# Editing a nanobody against a Hyphomicrobiales helix-turn-helix protein

The target is a helix-turn-helix protein from Hyphomicrobiales, possibly a single domain of it.

Target sequence: MSKLTAFAKFRPSSGMTLDAVAEIFNVDRKTILRWETGETPLPLKRMGEFERVTGFPPHELRPDLASIFGPPTSRPSKLEKTA

Starting nanobody, numbered sequentially rather than by an antibody scheme: EVQLVESGGGLVQPGGSLRLSCAASGRISSVTYEAWYRQAPGKGRELVAGILRIGNTTYADSVKGRFTISRDNAKNTLYLQMNSLRPEDTAVYYCVALENTRVGGSGRLYSFRKYWGQGTLVTVSS

This is the structural model for those sequences.
């Protein structure tokens, strides 16, 4: 079973329908499904909207991009905070 | 942690109105979505209405046009205004808050934790 992404957890956790979530982002239902499965990556240009709706920061929504920007201070230590 | 306390339930005649309140306290800043669920006797819990911190709302088809969810940010209180009540609205109503959380306080910030209030009974009967 594939692991749910942070965005993919929002709709089931909120209990919202696909139509309700699609309306929030002004996209069709298929786009929400593609974002949830990872078939289409969350567009960088809309990252502010994803953050506002889900509450997750961009590096949690697109962890691949956190890697690209280089290691965060204490980053692999997400297993434990340094201070 | 987030604590939720509901109030405002009671007995009301069909066609009547009630306003439910849910006072929230604790780590409110990480709550991005709040909702009302209900559970009728012999049934599962169902979403009635939800509201995002950004203000968007959603409603179950069965309550659209009759129920209104709202939030007073200054009081950290969620409301459900229920109008034109019907016997089938009889249920225990639960307040729910969805928190973004790190697992164990140090994990990744991409999980949701769901908090439930104790429930408040609404009975719609002649």
């Amino acid at each position: 079973m594939s692991k749910l992404t942070a965005f993919a957890k929002f709709r089931p956790s909120s209990g919202m329908t696909l139509d309700a979530v699609a309306e929030i982002f002004n996209v069709d239902r298929k786009t929400i499904l593609r974002w949830e499965t990872g078939e289409t990556p969350l567009p960088l240009k809309r990252m502010g909207e994803f953050e506002r709706v889900t509450g997750f920061p961009p590096h949690e929504l697109r962890p691949d991009l956190a890697s690209i920007f280089g290691p965060p201070t204490s980053r692999p230590s997400k297993l434990e905070k340094t201070a | 942690e987030v604590q939720l306390v509901e109030s405002g339930g009671g007995l009301v005649q069909p066609g009547g109105s009630l306003r439910l309140s849910c006072a929230a306290s604790g780590r409110i800043s990480s709550v991005t979505y709040e909702a009302w669920y209900r559970q009728a006797p012999g049934k599962g819990r169902e979403l009635v209405a939800g509201i995002l911190r950004i203000g968007n709302t959603t409603y179950a088809d069965s309550v659209k046009g009759r129920f209104t969810i709202s939030r007073d940010n200054a009081k950290n209180t969620l409301y459900l205004q229920m109008n034109s009540l019907r016997p089938e609205d009889t249920a225990v109503y639960y307040c729910v808050a969805l928190e973004n959380t790190r697992v164990g306080g140090s994990g990744r910030l991409y999980s949701f934790r769901k908090y439930w209030g104790q429930g408040t009974l609404v009975t719609v009967s002649s």

Every structure and binding outcome here is a prediction, with no measurement behind it.

## Round 1: T58L

The starting nanobody is the first template, the best design so far on which each edit is made. Its CDR2 residue T58 rests against target M16. What does leucine do here?

Result: The variant scores below the template, and T58 stays. No reliable pose emerges; leucine generally suits methionine, but may be too long for this spot.

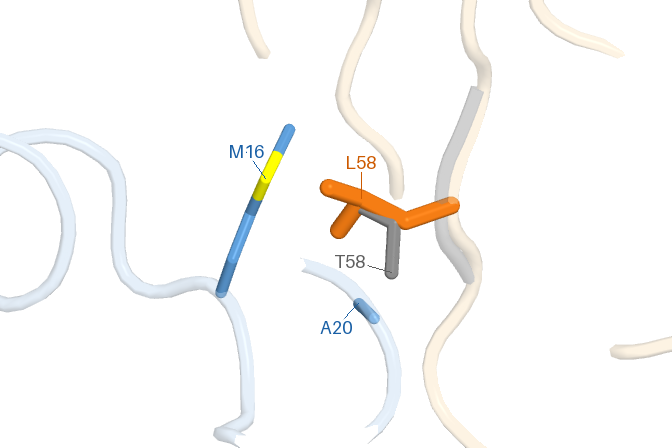
T58L laid onto the template's pose, with the old side chain gray, the new one orange, and target M16 and A20 blue. Only one of the repeated predictions is pictured each time, with dashes for its possible hydrogen bonds; some don't hold up in repeat predictions, and the text doesn't count them.

## Round 2: L98F

L98 in CDR3 lies against the target's helical S13 and S14. How does an aromatic ring compare?

Result: Predicted binding is sharply reduced, so leucine remains. The model cannot place the variant confidently, perhaps because a rigid ring crowds the helix.

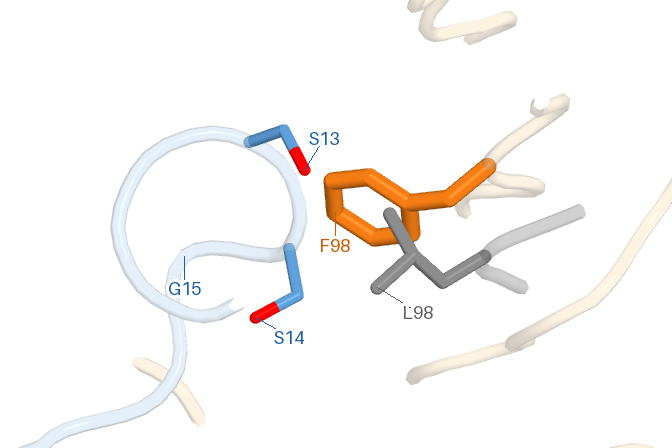
L98F beside target S13, S14 and G15.

## Round 3: L109Y

CDR3's L109 touches target E60 and hydrogen-bonds to it through the backbone. What follows from substituting tyrosine?

Result: Predicted binding is essentially unchanged, and the template keeps L109. Tyrosine only grazes E60, and binder I54 loses contact with target V53. These losses do not explain the even outcome.

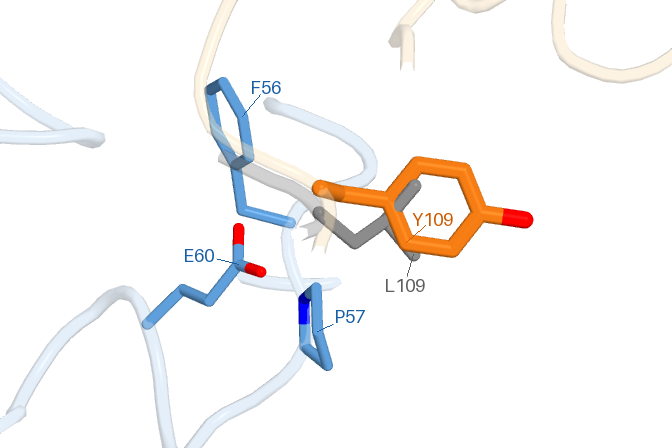
L109Y with target F56, P57 and E60.

## Round 4: F112Y

F112 in CDR3 nestles among target K9, F10, S13 and F56. What difference does a hydroxyl make?

Result: The variant is predicted to bind better and becomes the template. The pose shifts, and Y112 keeps those neighbours while hydrogen-bonding to the backbone of target T54. The gain probably comes from adding a polar anchor without sacrificing aromatic packing.

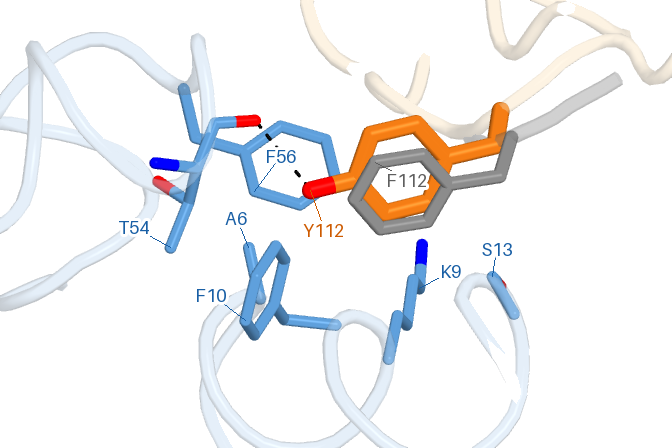
F112Y among target K9, F10, S13, T54 and F56.

## Round 5: L98Y

Binder L98 still meets target S13 and S14. How does tyrosine, a ring with a polar tip, fare beside these serines?

Result: It scores far below the template, and leucine is retained. No dependable pose is found. As with phenylalanine, bulk is a plausible cause.

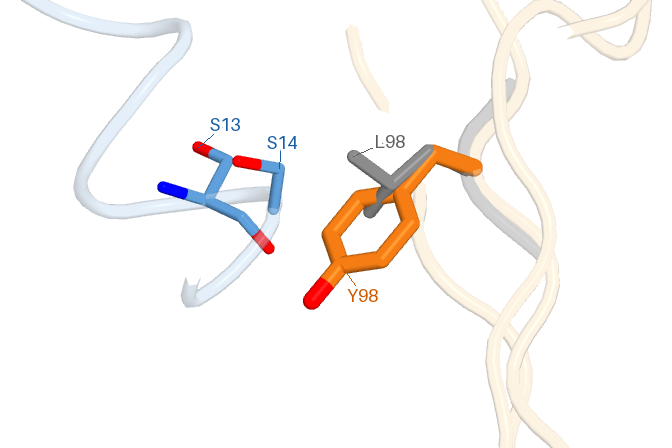
L98Y laid onto the template's pose near target S13 and S14.

## Round 6: I54N

I54 in CDR2 leans on R52 and V53 of a target helix. What happens with asparagine, similar in size but polar?

Result: The variant is much less likely to bind, by the model, so I54 stays. The pose moves, leaving N54 just brushing V53. Isoleucine probably supplies nonpolar cover for the valine and the arginine's hydrocarbon stem, which an amide cannot match.

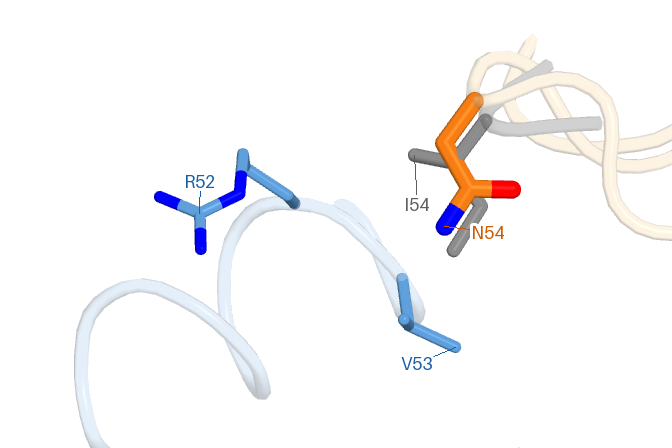
I54N next to target R52 and V53.

## Round 7: N56W

In the current template, CDR2's N56 makes only glancing contact with target I24. What does the much larger tryptophan do?

Result: Predicted binding is improved, and W56 joins Y112 in the template. In a shifted pose, the ring lies across target E23 and I24, while binder L52 loses target I24 and binder I54 loses target V53. Broad coverage of the helix apparently outweighs those losses.

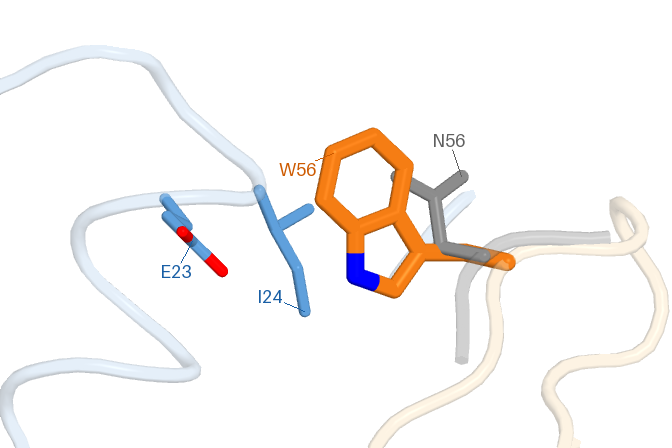
N56W beside target E23 and I24.

## Round 8: L52F

CDR2's L52 contacts the hydrophobic target residues F10 and M16. How does phenylalanine suit this patch?

Result: The variant is predicted to bind far worse, and L52 is kept. Its placement is uncertain. Both side chains are hydrophobic, so size or shape is the likelier problem.

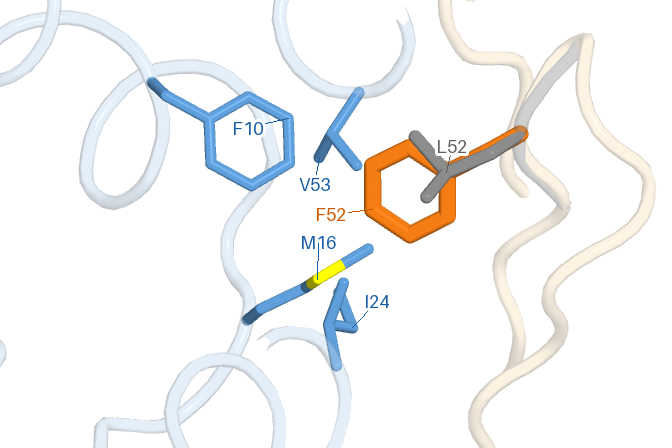
L52F laid onto the template's pose, with target F10, M16, I24 and V53.

## Round 9: R102H

R102 in CDR3 has no consistent partner on the target. What changes with histidine?

Result: The variant scores about level with the template, which retains arginine. The pose shifts and H102 meets target R75 and P76, near the chain's end. New contacts evidently need not bring a net gain.

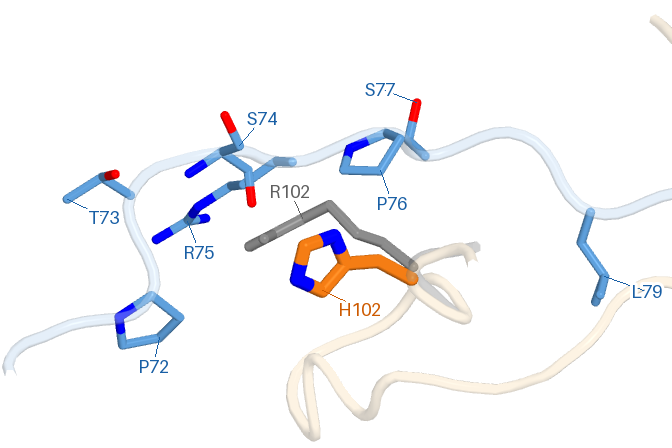
R102H with target residues including S74, R75, P76 and S77.

## Round 10: R102F

Binder R102 again starts without a stable target contact. How does nonpolar phenylalanine compare?

Result: Predicted binding is greatly reduced, and R102 stays. With no trustworthy pose, contacts cannot explain the drop. Since histidine is tolerated, this position may prefer a polar side chain.

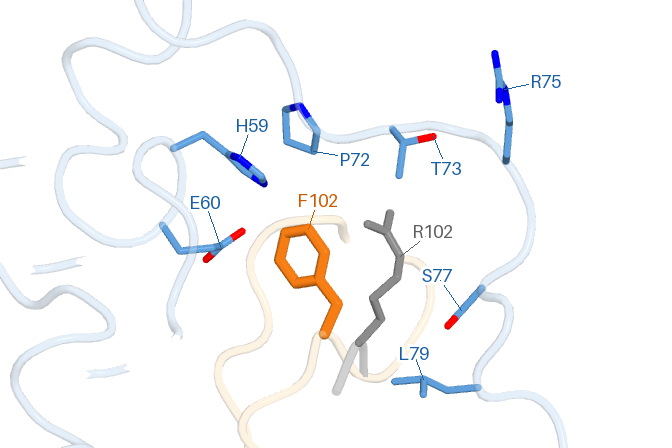
R102F with target residues including H59, E60, P72 and R75.

## Round 11: N100F

CDR3's N100 sits against G55 in a target loop. What is the effect of exchanging its amide for a phenyl ring?

Result: The variant scores far below the template and is set aside. F100 still touches G55, so the contacts leave the drop unexplained. A large nonpolar group may fit poorly against the loop's polar backbone.

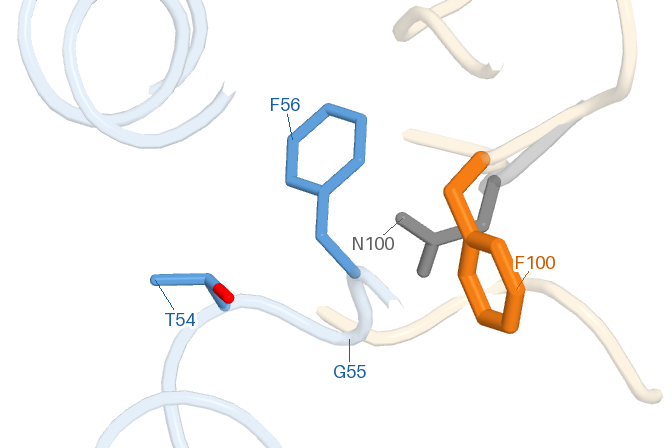
N100F near target T54, G55 and F56.

## Round 12: L98A

Binder L98 covers target S13 and S14. What happens when it shrinks to alanine?

Result: By the model, binding is much less likely, and leucine stays. No pose is predicted with confidence. Excess bulk cannot be the cause this time; alanine may leave a gap that leucine fills.

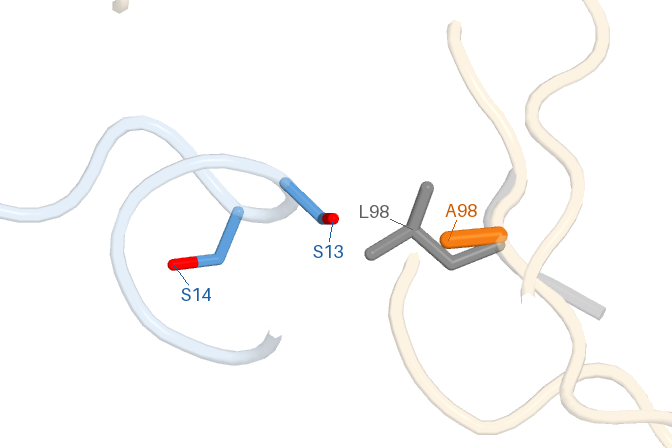
L98A laid onto the template's pose beside target S13 and S14.

## Round 13: G107Y

G107 in CDR3 makes no lasting contact with the target. Does giving it a tyrosine side chain matter?

Result: Predicted binding is about unchanged, so glycine remains. Y107 finds no regular partner either, suggesting that this position lies outside the working interface.

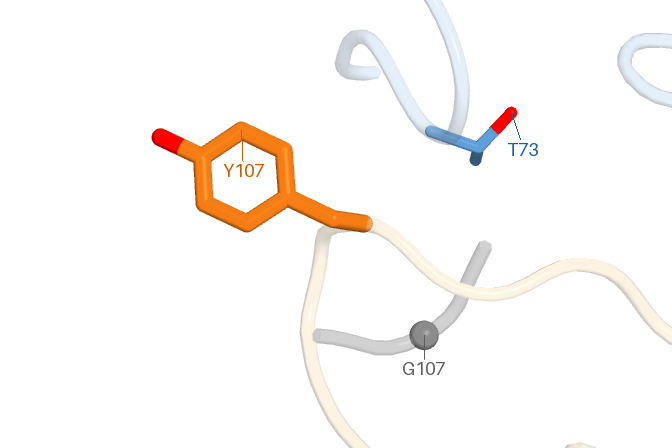
G107Y near target T73, with the template laid onto the variant's pose.

## Round 14: L98Q

The target neighbours of binder L98, S13 and S14, both carry hydroxyls. How does flexible, polar glutamine fare?

Result: The variant is predicted to bind worse, though the drop is smaller than with the rings or alanine. Q98 touches and hydrogen-bonds to S13 but loses S14. The bond seemingly cannot replace the fit of leucine, which the template keeps.

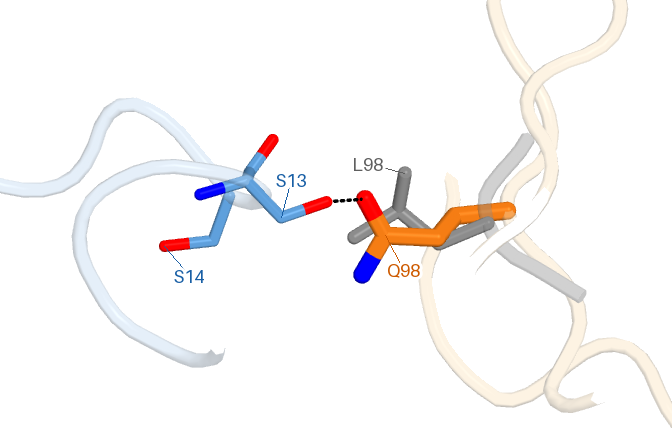
L98Q with target S13 and S14.

## Round 15: N100H

Binder N100 rests on target G55. What does histidine, a small polar ring, do there?

Result: Predicted binding is reduced, less severely than with phenylalanine, and asparagine is retained. The G55 contact again persists and offers no explanation. The order of the three residues suggests a preference for small size and polarity.

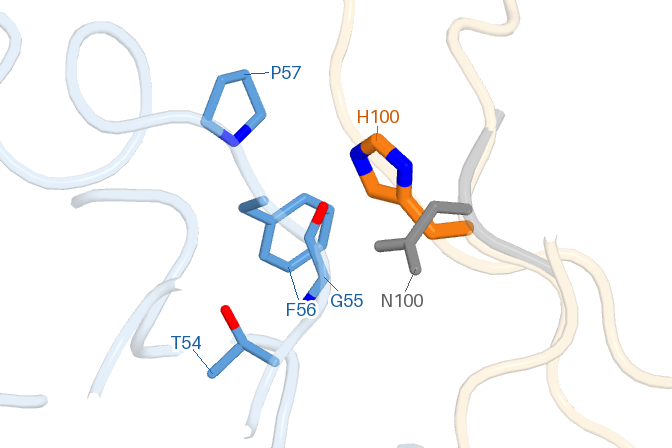
N100H beside target T54, G55, F56 and P57.

## Round 16: Y110M

CDR3's Y110 lies against target F56, P57 and E60, and its backbone hydrogen-bonds to target K9. What comes of replacing it with methionine?

Result: The variant scores above the template and replaces it. M110 keeps the K9 bond and the packing against F56 and P57, while its backbone now bonds to E60. Binder R102 also gains a salt bridge with E60. The slimmer, flexible side chain may let the loop settle into these polar contacts.

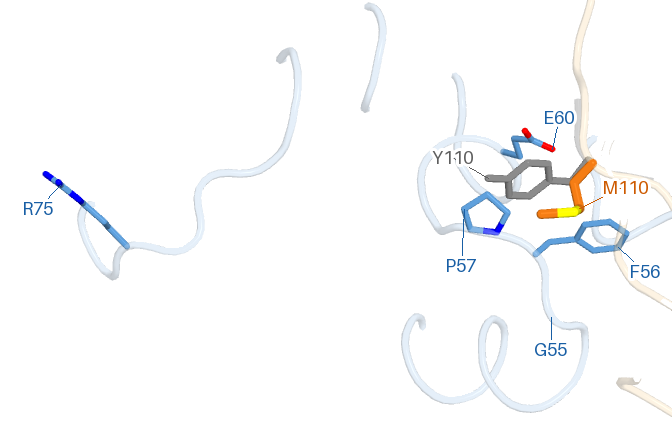
Y110M with target G55, F56, P57, E60 and R75.

## Round 17: Y33R

Y33 in CDR1 contacts target S14 and M16 and hydrogen-bonds to the S14 backbone. How does arginine, another hydrogen-bond donor, compare?

Result: The variant is far less likely to bind, by the model, so Y33 stays. No convincing pose appears. Arginine probably cannot reproduce the ring's packing and precisely placed hydroxyl, and its charge may be costly to bury.

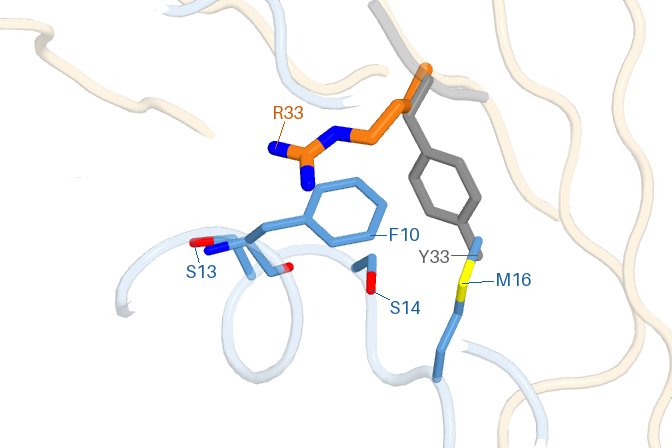
Y33R laid onto the template's pose, with target F10, S13, S14 and M16.

## Round 18: W56Y

Binder W56 spans target E23 and I24. What does the smaller, more polar tyrosine do?

Result: Predicted binding is reduced, and tryptophan remains. Y56 touches both residues and adds a hydrogen bond to E23, while binder S111 gains contact with target K9. These additions do not account for the decline; tryptophan's wider surface may be worth more than a bond that competes with water.

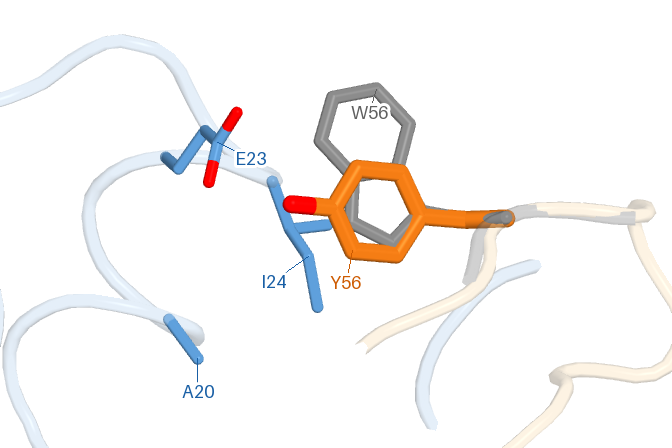
W56Y near target A20, E23 and I24.

## The design with N56W, Y110M and F112Y

The best design overall carries these three edits. It is predicted to bind far better than the starting nanobody, with a confidently modelled interface.

Final sequence: EVQLVESGGGLVQPGGSLRLSCAASGRISSVTYEAWYRQAPGKGRELVAGILRIGWTTYADSVKGRFTISRDNAKNTLYLQMNSLRPEDTAVYYCVALENTRVGGSGRLMSYRKYWGQGTLVTVSS

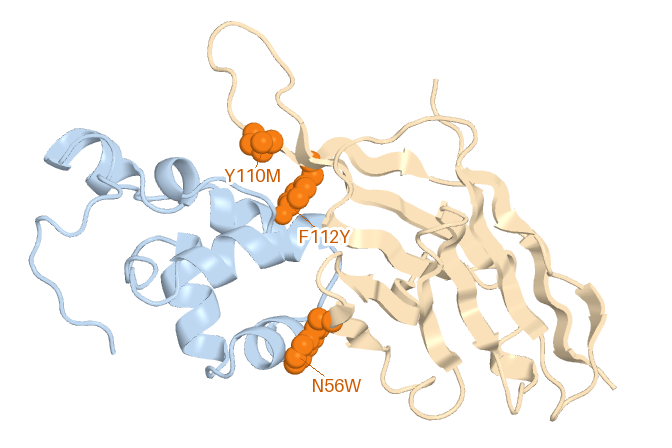
The whole complex, with the target pale blue, the binder pale orange, and the side chains from N56W, Y110M and F112Y as orange spheres.

## What this target wants from a binder

In CDR3, the predictions favor packing combined with hydrogen bonds that involve backbone atoms. Tyrosine at 112 sits among target K9, F10, S13 and F56 and reaches the backbone of target T54, as does the binder's small, polar N100. Flexible methionine at 110 covers target F56 and P57, while its backbone and binder R102 engage target E60.

Around target S13, S14 and M16, the model prefers leucine at binder position 98, tyrosine at 33 and threonine at 58. Binder Y37 and K114 add bonds to the target backbone there, though neither is varied. Elsewhere in CDR2, it favors aliphatic L52 against target F10 and M16, nonpolar I54 against target R52, and a broad tryptophan at 56 over target E23 and I24.

The predictions argue against rings at binder positions 52, 98 and 100, alanine or glutamine at 98, arginine at 33, asparagine at 54, leucine at 58 and phenylalanine at 102. Tyrosine at 107 or 109 is tolerated without benefit. Overall, they favor an extra hydrogen bond where close packing appears to be preserved as well.